Mutating an antibody Fv against a Nakamurella heavy-metal-associated domain

An aspartate on a helix is the landmark of this site on a heavy-metal-associated domain-containing protein from Nakamurella. Other acidic residues lie to one side of it, and greasy loops and a strand bearing an arginine lie to the other. All structures and effects described here come from computer prediction, not measurement.

Target, possibly one domain of the protein: MTQITSVPVLESFTTTFEVVGMTCSHCVGSVTGELTDTVLGVRNVQIDLASGEVIVVSAVPITESAATAAVEEAGYRLTPGSWR

Starting Fv: VH: QVQLTESGPGLVAPSQSLSITCTVSGFSLTFYSVHWVRQPPGKGLEWLVVIRLGGRTSYNSALKSRLSISKDNSKSQVFLKMNSLQTDDTAMYYCARNNIFDYWGQGTTLTVSS VL: DIELTQSPATLSVTPGDSVSLSCRASQSILVILHWYQQKSHESPRLLIKYASDLESGIPSRFSGSGSGTDFTLSINSVETEDFGMYFCQQSPGFPFTFGGGTKLEIK

Predicted complex (target, then binder):
């Protein structure tokens, strides 16, 4: 999994949460794809498969409800209380 | 290398139906959405429809009654169908990847003429 | 639908000039506006995403600014390969919409 850092912007938001059930690199691709495609303003997604930690960099603040929906669409579950 | 390629019939008579195919390579349709966008000759761009990585679709409401989109992930193909063609459907039809259209196909021309 | 109004419709300039192209949204779209270049007989090419993020591989003479309803694409010292059409596009509002375009042409 490769993190791509974009050119500097005026505002950038970082959100961290945990996803349970990811067991392989294909799972990472699916979660990354749903977050990027369905959550407003997502620039970059970094996932640590071992811990289940997800870091999202975005152009606007993202909501827990939108991230939860994207993760569930990919077939996984956002850990309640992990949002930070 | 990411690539999208459109193919279609070129010329179609009014009232007929269109089928065009977007064939993709360099990425998987299970991870990326694909959109259709059209451009009448000498005019601007109009978004038509998206098929998302999980298969859900959203349509431009102005055209929804005439459009359908589907895909075959294993063949790396996305299909656009449009019914009841009229001359003002004459345009270049593009497929594009993601919500920000980071990659576009070369387009395929549709001419609707009797 | 969110309407994007681009102005001017046409800019006639000499290579070396600096220009600004305007895109105005009918309601706030935060910073979720993208800019594309389309040269004659080519597909659109992404230039700027999220109002100000320069896409990889795009020359630094291109820049974008704005938020809410008013957005600007700037080209510092226009080069001959920059002539063509420029479109803005919003992606948070359904349906996705494009501006009508600004034609950048040689004077």
């Amino acid at each position: 999994m490769t993190q791509i850092t974009s050119v500097p912007v005026l505002e950038s938001f970082t959100t961290t949460f945990e996803v349970v059930g990811m067991t392989c690199s294909h799972c990472v691709g699916s979660v990354t794809g749903e977050l990027t495609d369905t959550v407003l303003g997502v620039r970059n997604v970094q996932i640590d498969l071992a811990s289940g930690e997800v870091i999202v960099v975005s152009a606007v603040p993202i909501t827990e409800s939108a991230a939860t929906a994207a993760v569930e669409e990919a077939g996984y579950r956002l850990t309640p209380g992990s949002w930070r | 290398q990411v690539q999208l390629t459109e193919s279609g019939p070129g010329l179609v008579a009014p009232s007929q139906s269109l089928s065009i195919t977007c064939t993709v390579s360099g990425f998987s349709l299970t991870f990326y959405s694909v959109h259709w966008v059209r451009q009448p000759p000498g005019k601007g761009l109009e978004w038509l429809v998206v098929i998302r990585l999980g298969g859900r679709t959203s349509y431009n409401s102005a055209l929804k009654s005439r459009l359908s989109i589907s895909k075959d992930n294993s063949k790396s193909q996305v299909f656009l169908k449009m019914n009841s063609l009229q001359t003002d459907d004459t345009a270049m039809y593009y497929c594009a990847r993601n919500n920000i259209f980071d990659y576009w196909g070369q387009g395929t021309t549709l001419t609707v003429s009797s | 639908d969110i309407e994007l109004t681009q102005s001017p419709a046409t800019l006639s300039v000499t290579p070396g000039d600096s220009v600004s192209l305007s895109c105005r949204a009918s309601q706030s779209i935060l910073v979720i506006l993208h800019w594309y270049q389309q040269k004659s007989h080519e597909s659109p090419r992404l230039l700027i995403k999220y109002a100000s993020d320069l896409e990889s591989g795009i020359p630094s003479r291109f820049s974008g600014s704005g938020s809410g309803t008013d957005f600007t694409l700037s080209i510092n010292s226009v080069e001959t390969e920059d002539f063509g059409m420029y479109f803005c596009q919003q992606s948070p509002g359904f349906p996705f919409t494009f501006g009508g375009g600004t034609k950048l042409e040689i004077k």

Numbering is sequential along each chain. Residues marked VH or VL belong to the antibody. Each variant is built on and compared with the incumbent, the best design so far.

1. What do VH L53I and G54S do in CDR-H2? Result: Predicted affinity is lower, so the starting design stays. VH Leu53 rests against target Gly33, Glu34 and Asp37, while VH Gly54 grazes target Glu34. The variant has no reliable pose. Earlier branching at 53 or an added side chain at 54 could disturb the fit against the helix.

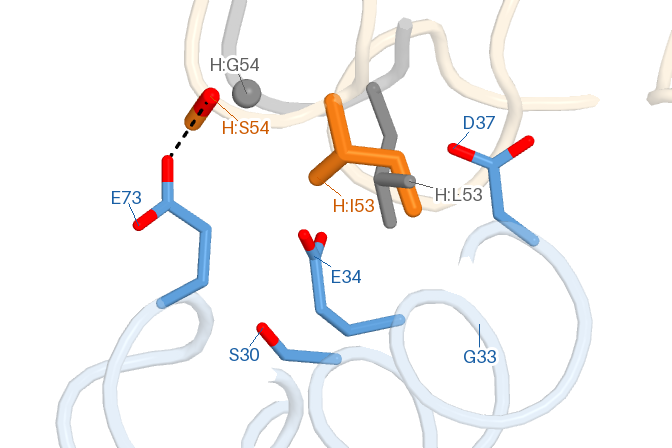
VH L53I and G54S near target Gly33, Glu34 and Asp37, with old side chains gray, new ones orange and target residues blue. Only one of the repeated predictions is pictured each time, with dashes for its possible hydrogen bonds; the text goes by what most predictions agree on, which may be fewer bonds.

2. How does VH R52L, also in CDR-H2, fare? Result: It is predicted to destabilize the complex severely and is dropped. VH Arg52 lies against target Asp37, forming a salt bridge and a hydrogen bond to its backbone. Leucine can supply neither bond, which probably explains why no dependable pose emerges.

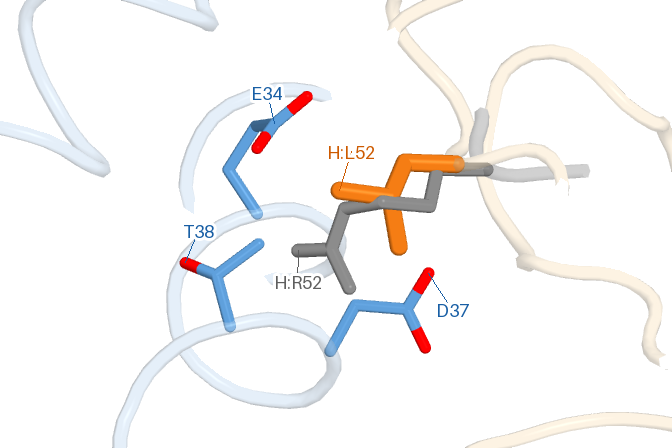
VH R52L near target Glu34, Asp37 and Thr38.

3. What follows from VH R52E with VL Y50L? Result: The pair is predicted to be very harmful and is discarded. Glutamate would put a negative charge beside target Asp37. In CDR-L2, VL Tyr50 covers target Gly41, Arg43 and Ala59 and hydrogen-bonds to the Val42 backbone, and leucine lacks its ring and hydroxyl. The pose is uncertain, and either mutation could be responsible.

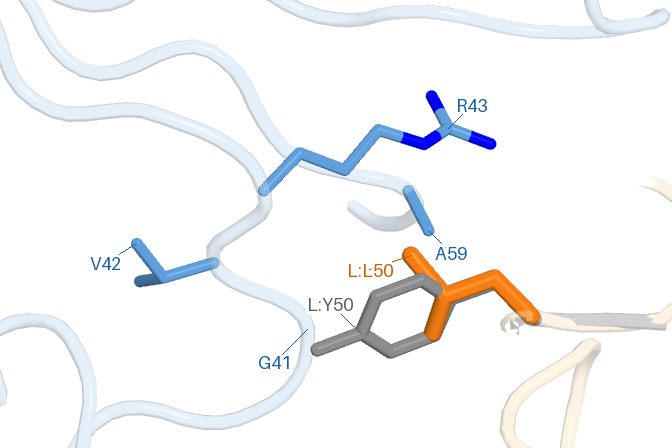
VL Y50L, laid onto the earlier design's pose, near target Gly41, Val42, Arg43 and Ala59.

4. What is the effect of VL L30V in CDR-L1? Result: Predicted affinity is far lower, and leucine stays. VL Leu30 touches Val60 in a target loop, whereas the variant cannot be placed with confidence. Valine is also hydrophobic, but may be too short to reach that partner.

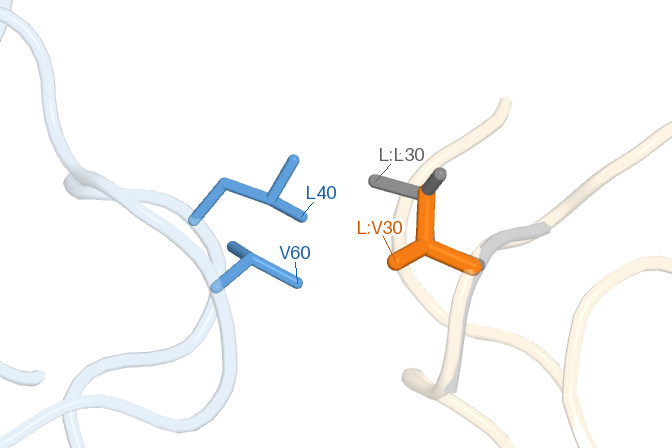
VL L30V, laid onto the earlier design's pose, near target Leu40 and Val60.

5. How do VH L53Y and VL P92I act together? Result: They are predicted to destabilize the complex greatly, and neither is kept. VH Leu53 sits against the target helix, and VL Pro92 in CDR-L3 meets target Leu40. The variant yields no trustworthy pose. A tyrosine ring may crowd the helix, though the isoleucine could also contribute.

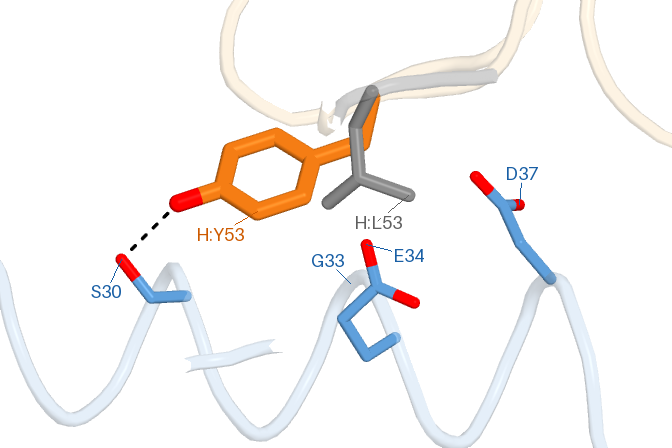
VH L53Y near target Ser30, Gly33, Glu34 and Asp37.

6. What about VH L53P with VL P92L? Result: Predicted affinity is much lower, leaving the incumbent unchanged. The same helix and Leu40 contacts are at stake, and again the pose is unresolved. Proline at VH 53 shortens the side chain and constrains the backbone, so it might reshape CDR-H2.

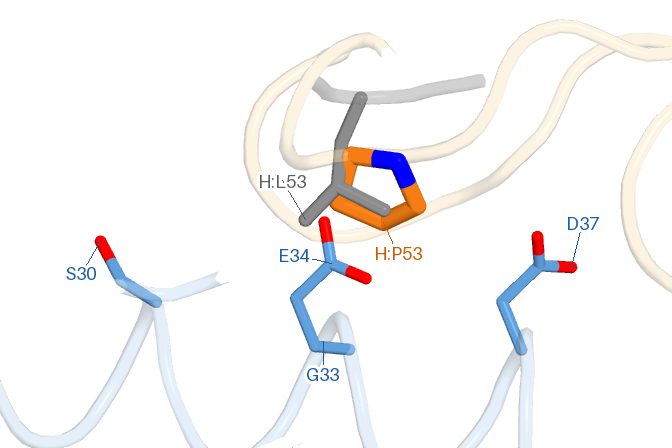
VH L53P near target Ser30, Gly33, Glu34 and Asp37.

7. What happens with VH G54K and VL P92L? Result: The pair is predicted to stabilize the complex and becomes the incumbent. Where glycine only brushed target Glu34, VH Lys54 reaches target Glu73, and its positive charge plausibly suits this acidic region. VL Leu92 keeps the contact with target Leu40. Neither earns sole credit, but the presence of VL Leu92 here points to VH Pro53 as the likelier problem in variant 6.

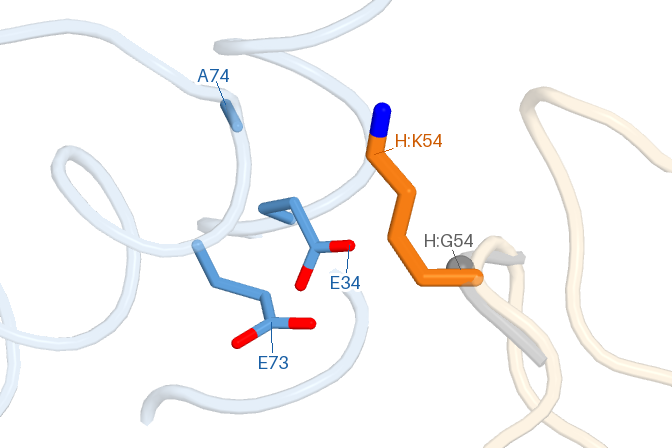
VH G54K near target Glu34, Glu73 and Ala74.

8. How does the complex respond to VL V31W in CDR-L1? Result: This mutation is predicted to be very harmful and is rejected. VL Val31 nestles against target Ala59, while the tryptophan variant finds no convincing pose. The large indole may not fit so close to the target loop.

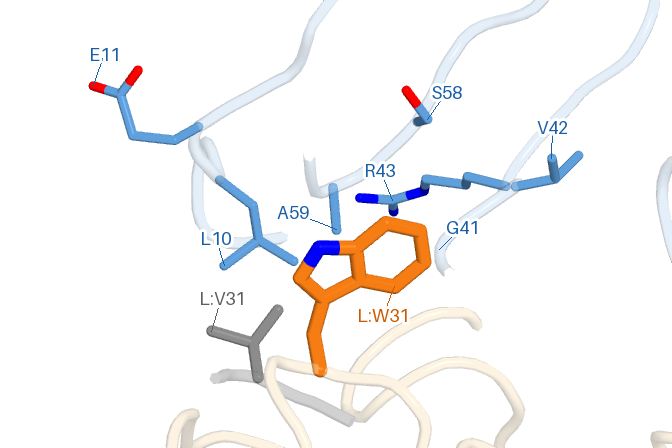
VL V31W near target Leu10, Arg43 and Ala59.

9. What comes of VL L30M with L92Y? Result: Predicted affinity is higher, and both mutations join the incumbent. VL Met30 still touches target Val60, and VL Tyr92 still touches target Leu40. A flexible methionine and a broad ring may fit these greasy residues more closely, but the unchanged partners do not reveal which mutation helps.

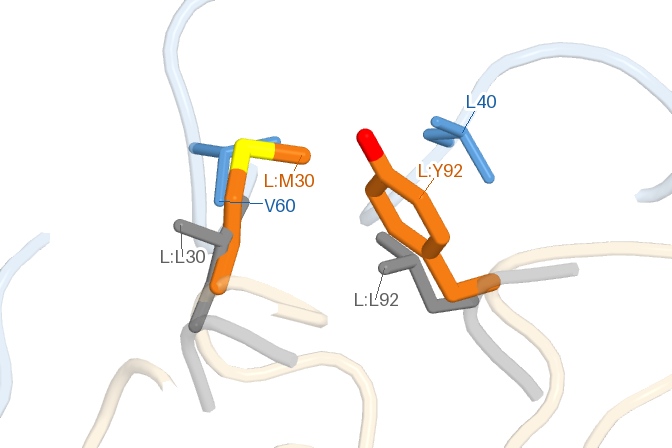
VL L30M and L92Y near target Leu40 and Val60.

10. What does VL M30Y do? Result: It is predicted to be harmful, so methionine stays. VL Met30 lies against target Val60, which tyrosine only skims. Elsewhere, VH Lys54 loses the contact it has by now with target Ala74. Together with variant 4, this suggests that VL 30 needs both reach and flexibility.

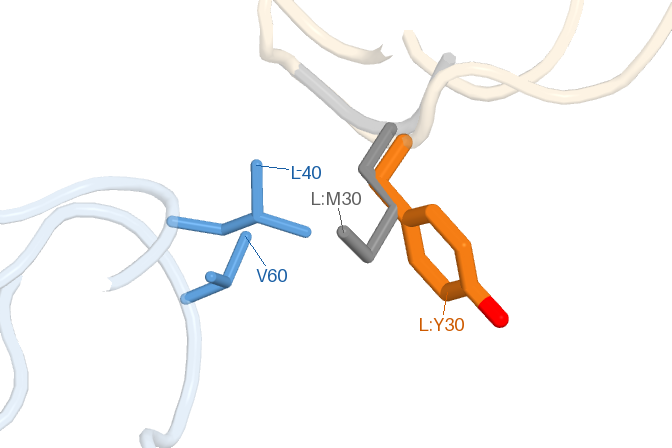
VL M30Y near target Leu40 and Val60.

11. How does VH S33Y fare alongside VL D53M? Result: The combination is predicted to destabilize the complex strongly and is set aside. VH Ser33 in CDR-H1 hydrogen-bonds to target Asp37, and VL Asp53 in CDR-L2 forms a salt bridge with target Arg43. No reliable pose remains. Tyrosine may be too bulky and methionine has no charge, but their effects cannot be separated.

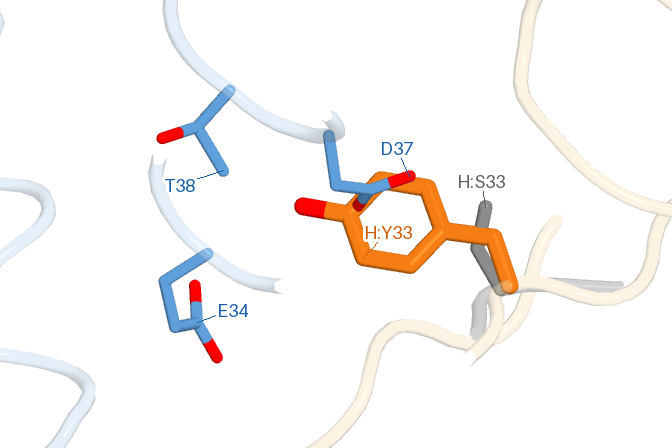
VH S33Y, laid onto the earlier design's pose, near target Glu34, Asp37 and Thr38.

12. What is the outcome of VH S33R with VL Y50F? Result: Predicted affinity is far lower, and the incumbent stands. VH Arg33 replaces serine's hydrogen bond to target Asp37 with packing, a salt bridge and a backbone hydrogen bond. VL Phe50 still covers target Gly41, Arg43 and Ala59, but loses the contact and hydrogen bond with Val42. VH Lys54 also leaves target Ala74. These losses may outweigh the new bonds, or a second arginine may crowd the aspartate.

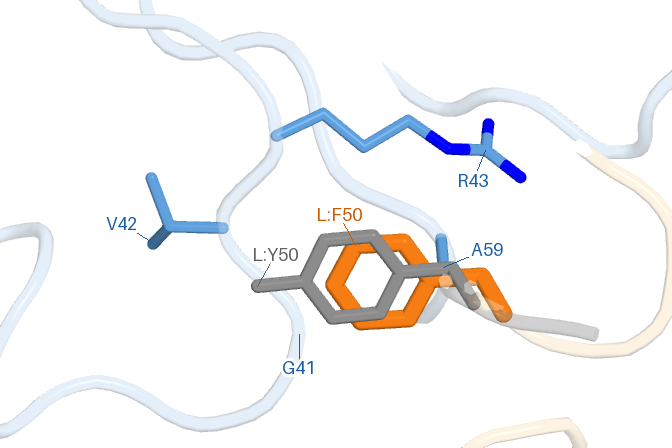
VL Y50F near target Gly41, Val42, Arg43 and Ala59.

13. What does VH R52Y do by itself? Result: It is predicted to be highly harmful, and arginine stays. Tyrosine lies against target Asp37 and Thr38, and the VH Ser33 backbone gains a hydrogen bond to Asp37. However, arginine's salt bridge and its bond to the Asp37 backbone are gone. As in variant 2, an uncharged side chain seems a poor substitute.

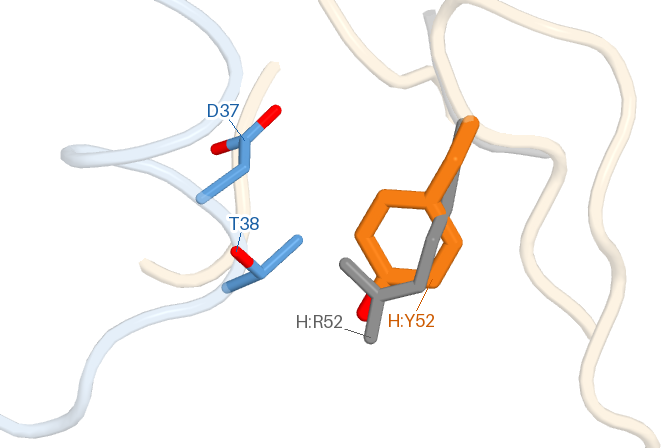
VH R52Y near target Asp37 and Thr38.

14. What is the effect of VL F94T in CDR-L3? Result: The mutation is predicted to be helpful and is carried forward. Neither phenylalanine nor threonine touches the target consistently, so contacts do not explain the gain. An indirect effect on loop shape is possible.

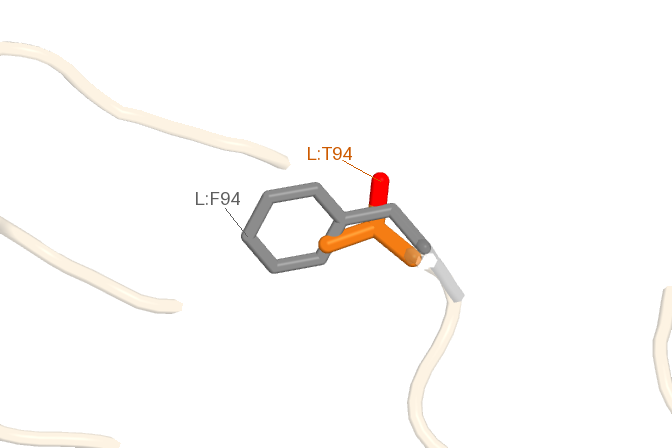
VL F94T, with no target residue close enough to be drawn.

15. How do VH F31V and VL Y50Q play out? Result: They are predicted to destabilize the complex badly and are not retained. In CDR-H1, VH Phe31 spans target His26, Gly29 and Ser30, whereas valine reaches only Gly29. VL Gln50 keeps target Gly41 and the Val42 hydrogen bond but gives up Arg43 and Ala59. VH Arg52 loses its bond to the target Asp37 backbone, and VL Val31 leaves target Ala59. New contacts from VH Asn99 to target Asp37 and VL Met30 to target Leu40 apparently cannot make up for losing two aromatic rings.

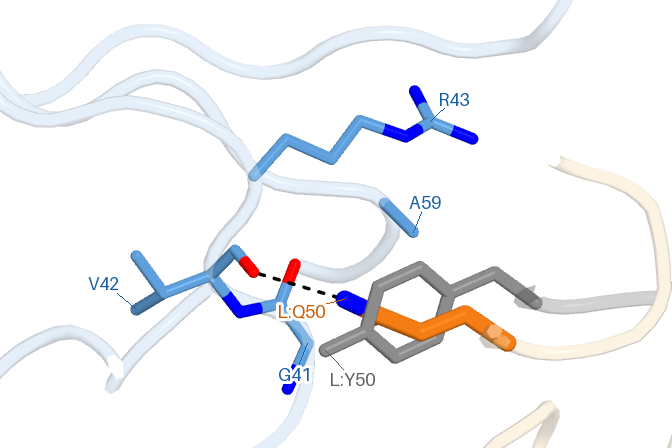
VL Y50Q near target Gly41, Val42, Arg43 and Ala59.

16. What does VH F101L do in CDR-H3? Result: It is predicted to be harmless but brings no clear gain, so phenylalanine stays. Neither residue makes lasting contact with the target, and both are hydrophobic, which may explain the indifference.

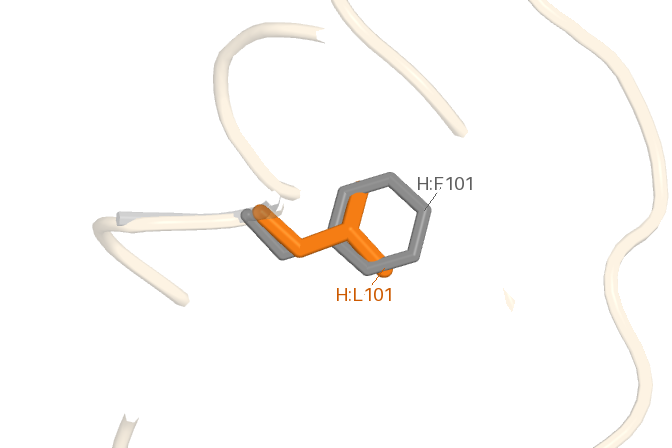
VH F101L, with no target residue close enough to be drawn.

17. What follows from VH R52L with R56E? Result: Predicted affinity is much lower, and both arginines remain. These CDR-H2 residues form salt bridges with target Asp37 and Glu73, respectively, and the variant has no dependable pose. VH Glu56 might repel target Glu73, but R52L is already very damaging alone in variant 2, so the cost of R56E is unknown.

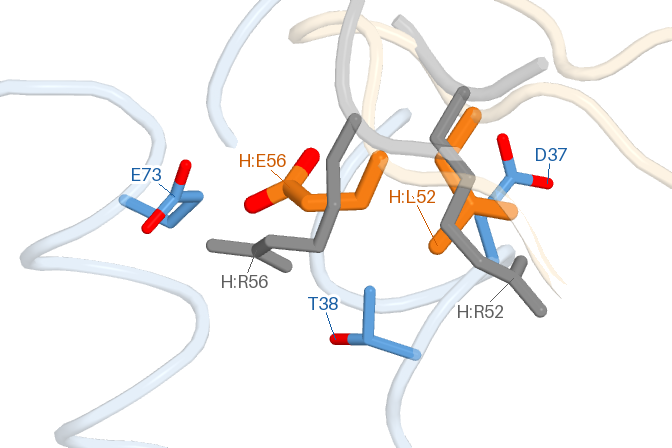
VH R52L and R56E near target Asp37, Thr38 and Glu73.

18. How does VL I32L combine with VL Y50T? Result: The pair is predicted to be very harmful and is dropped. In CDR-L1, VL Ile32 touches target Val60, while leucine meets target Leu40 instead. VL Thr50 hydrogen-bonds to target Arg43 and keeps Ala59, but loses Gly41 and the Val42 backbone bond. Reduced coverage at VL 50 is a plausible cause, though the leucine may share the blame.

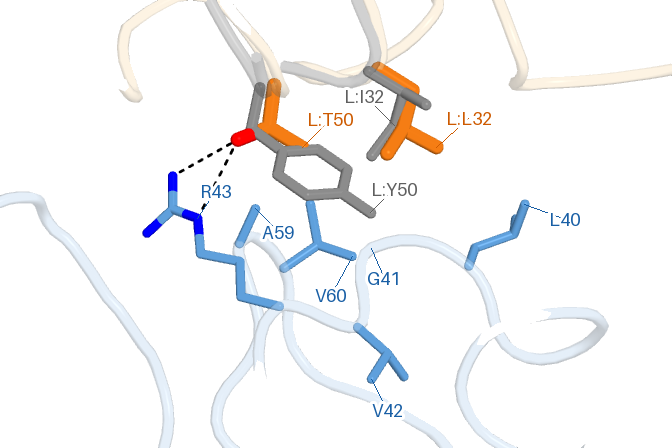
VL Y50T and I32L near target Leu40, Gly41, Val42, Arg43, Ala59 and Val60.

The best design overall is variant 14, which carries VH G54K and VL L30M, P92Y and F94T. Its predicted affinity is far higher than that of the start, and its interface is modelled with confidence.

Final Fv: VH: QVQLTESGPGLVAPSQSLSITCTVSGFSLTFYSVHWVRQPPGKGLEWLVVIRLKGRTSYNSALKSRLSISKDNSKSQVFLKMNSLQTDDTAMYYCARNNIFDYWGQGTTLTVSS VL: DIELTQSPATLSVTPGDSVSLSCRASQSIMVILHWYQQKSHESPRLLIKYASDLESGIPSRFSGSGSGTDFTLSINSVETEDFGMYFCQQSYGTPFTFGGGTKLEIK

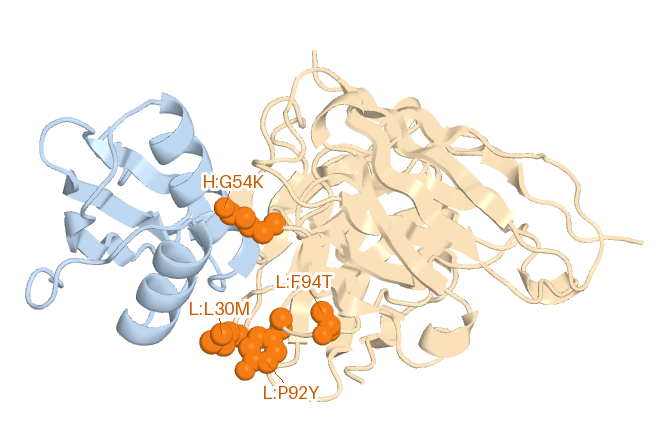
The whole final complex, with the target pale blue, the binder pale orange and side chains that differ from the start as orange spheres.

What does this target want from a binder? On its acidic helical face, the predictions favor VH Arg52 bonded to target Asp37, supported by hydrogen bonds from VH Ser33 and Asn99. The favored design also lays VH Phe31 and Leu53 against that helix, pairs VH Arg56 with target Glu73, and rests VH Lys54 on target Ala74.

Across the target's loops and strand, the predictions favor flexible VL Met30 and hydrophobic VL Ile32 at Val60, compact VL Val31 at Ala59, and aromatic VL Tyr92 at Leu40. VL Tyr50 supplies both a broad ring and a hydrogen bond to the target Val42 backbone, while VL Asp53 answers the charge of target Arg43. Away from the contacts, threonine is preferred to phenylalanine at VL 94.

The predictions argue most directly against removing the charge at VH 52, placing valine or tyrosine at VL 30, and placing tryptophan at VL 31. Every replacement of VH Ser33, VH Leu53 or VL Tyr50 is also disfavored, although each comes with a second mutation, so that advice is less certain.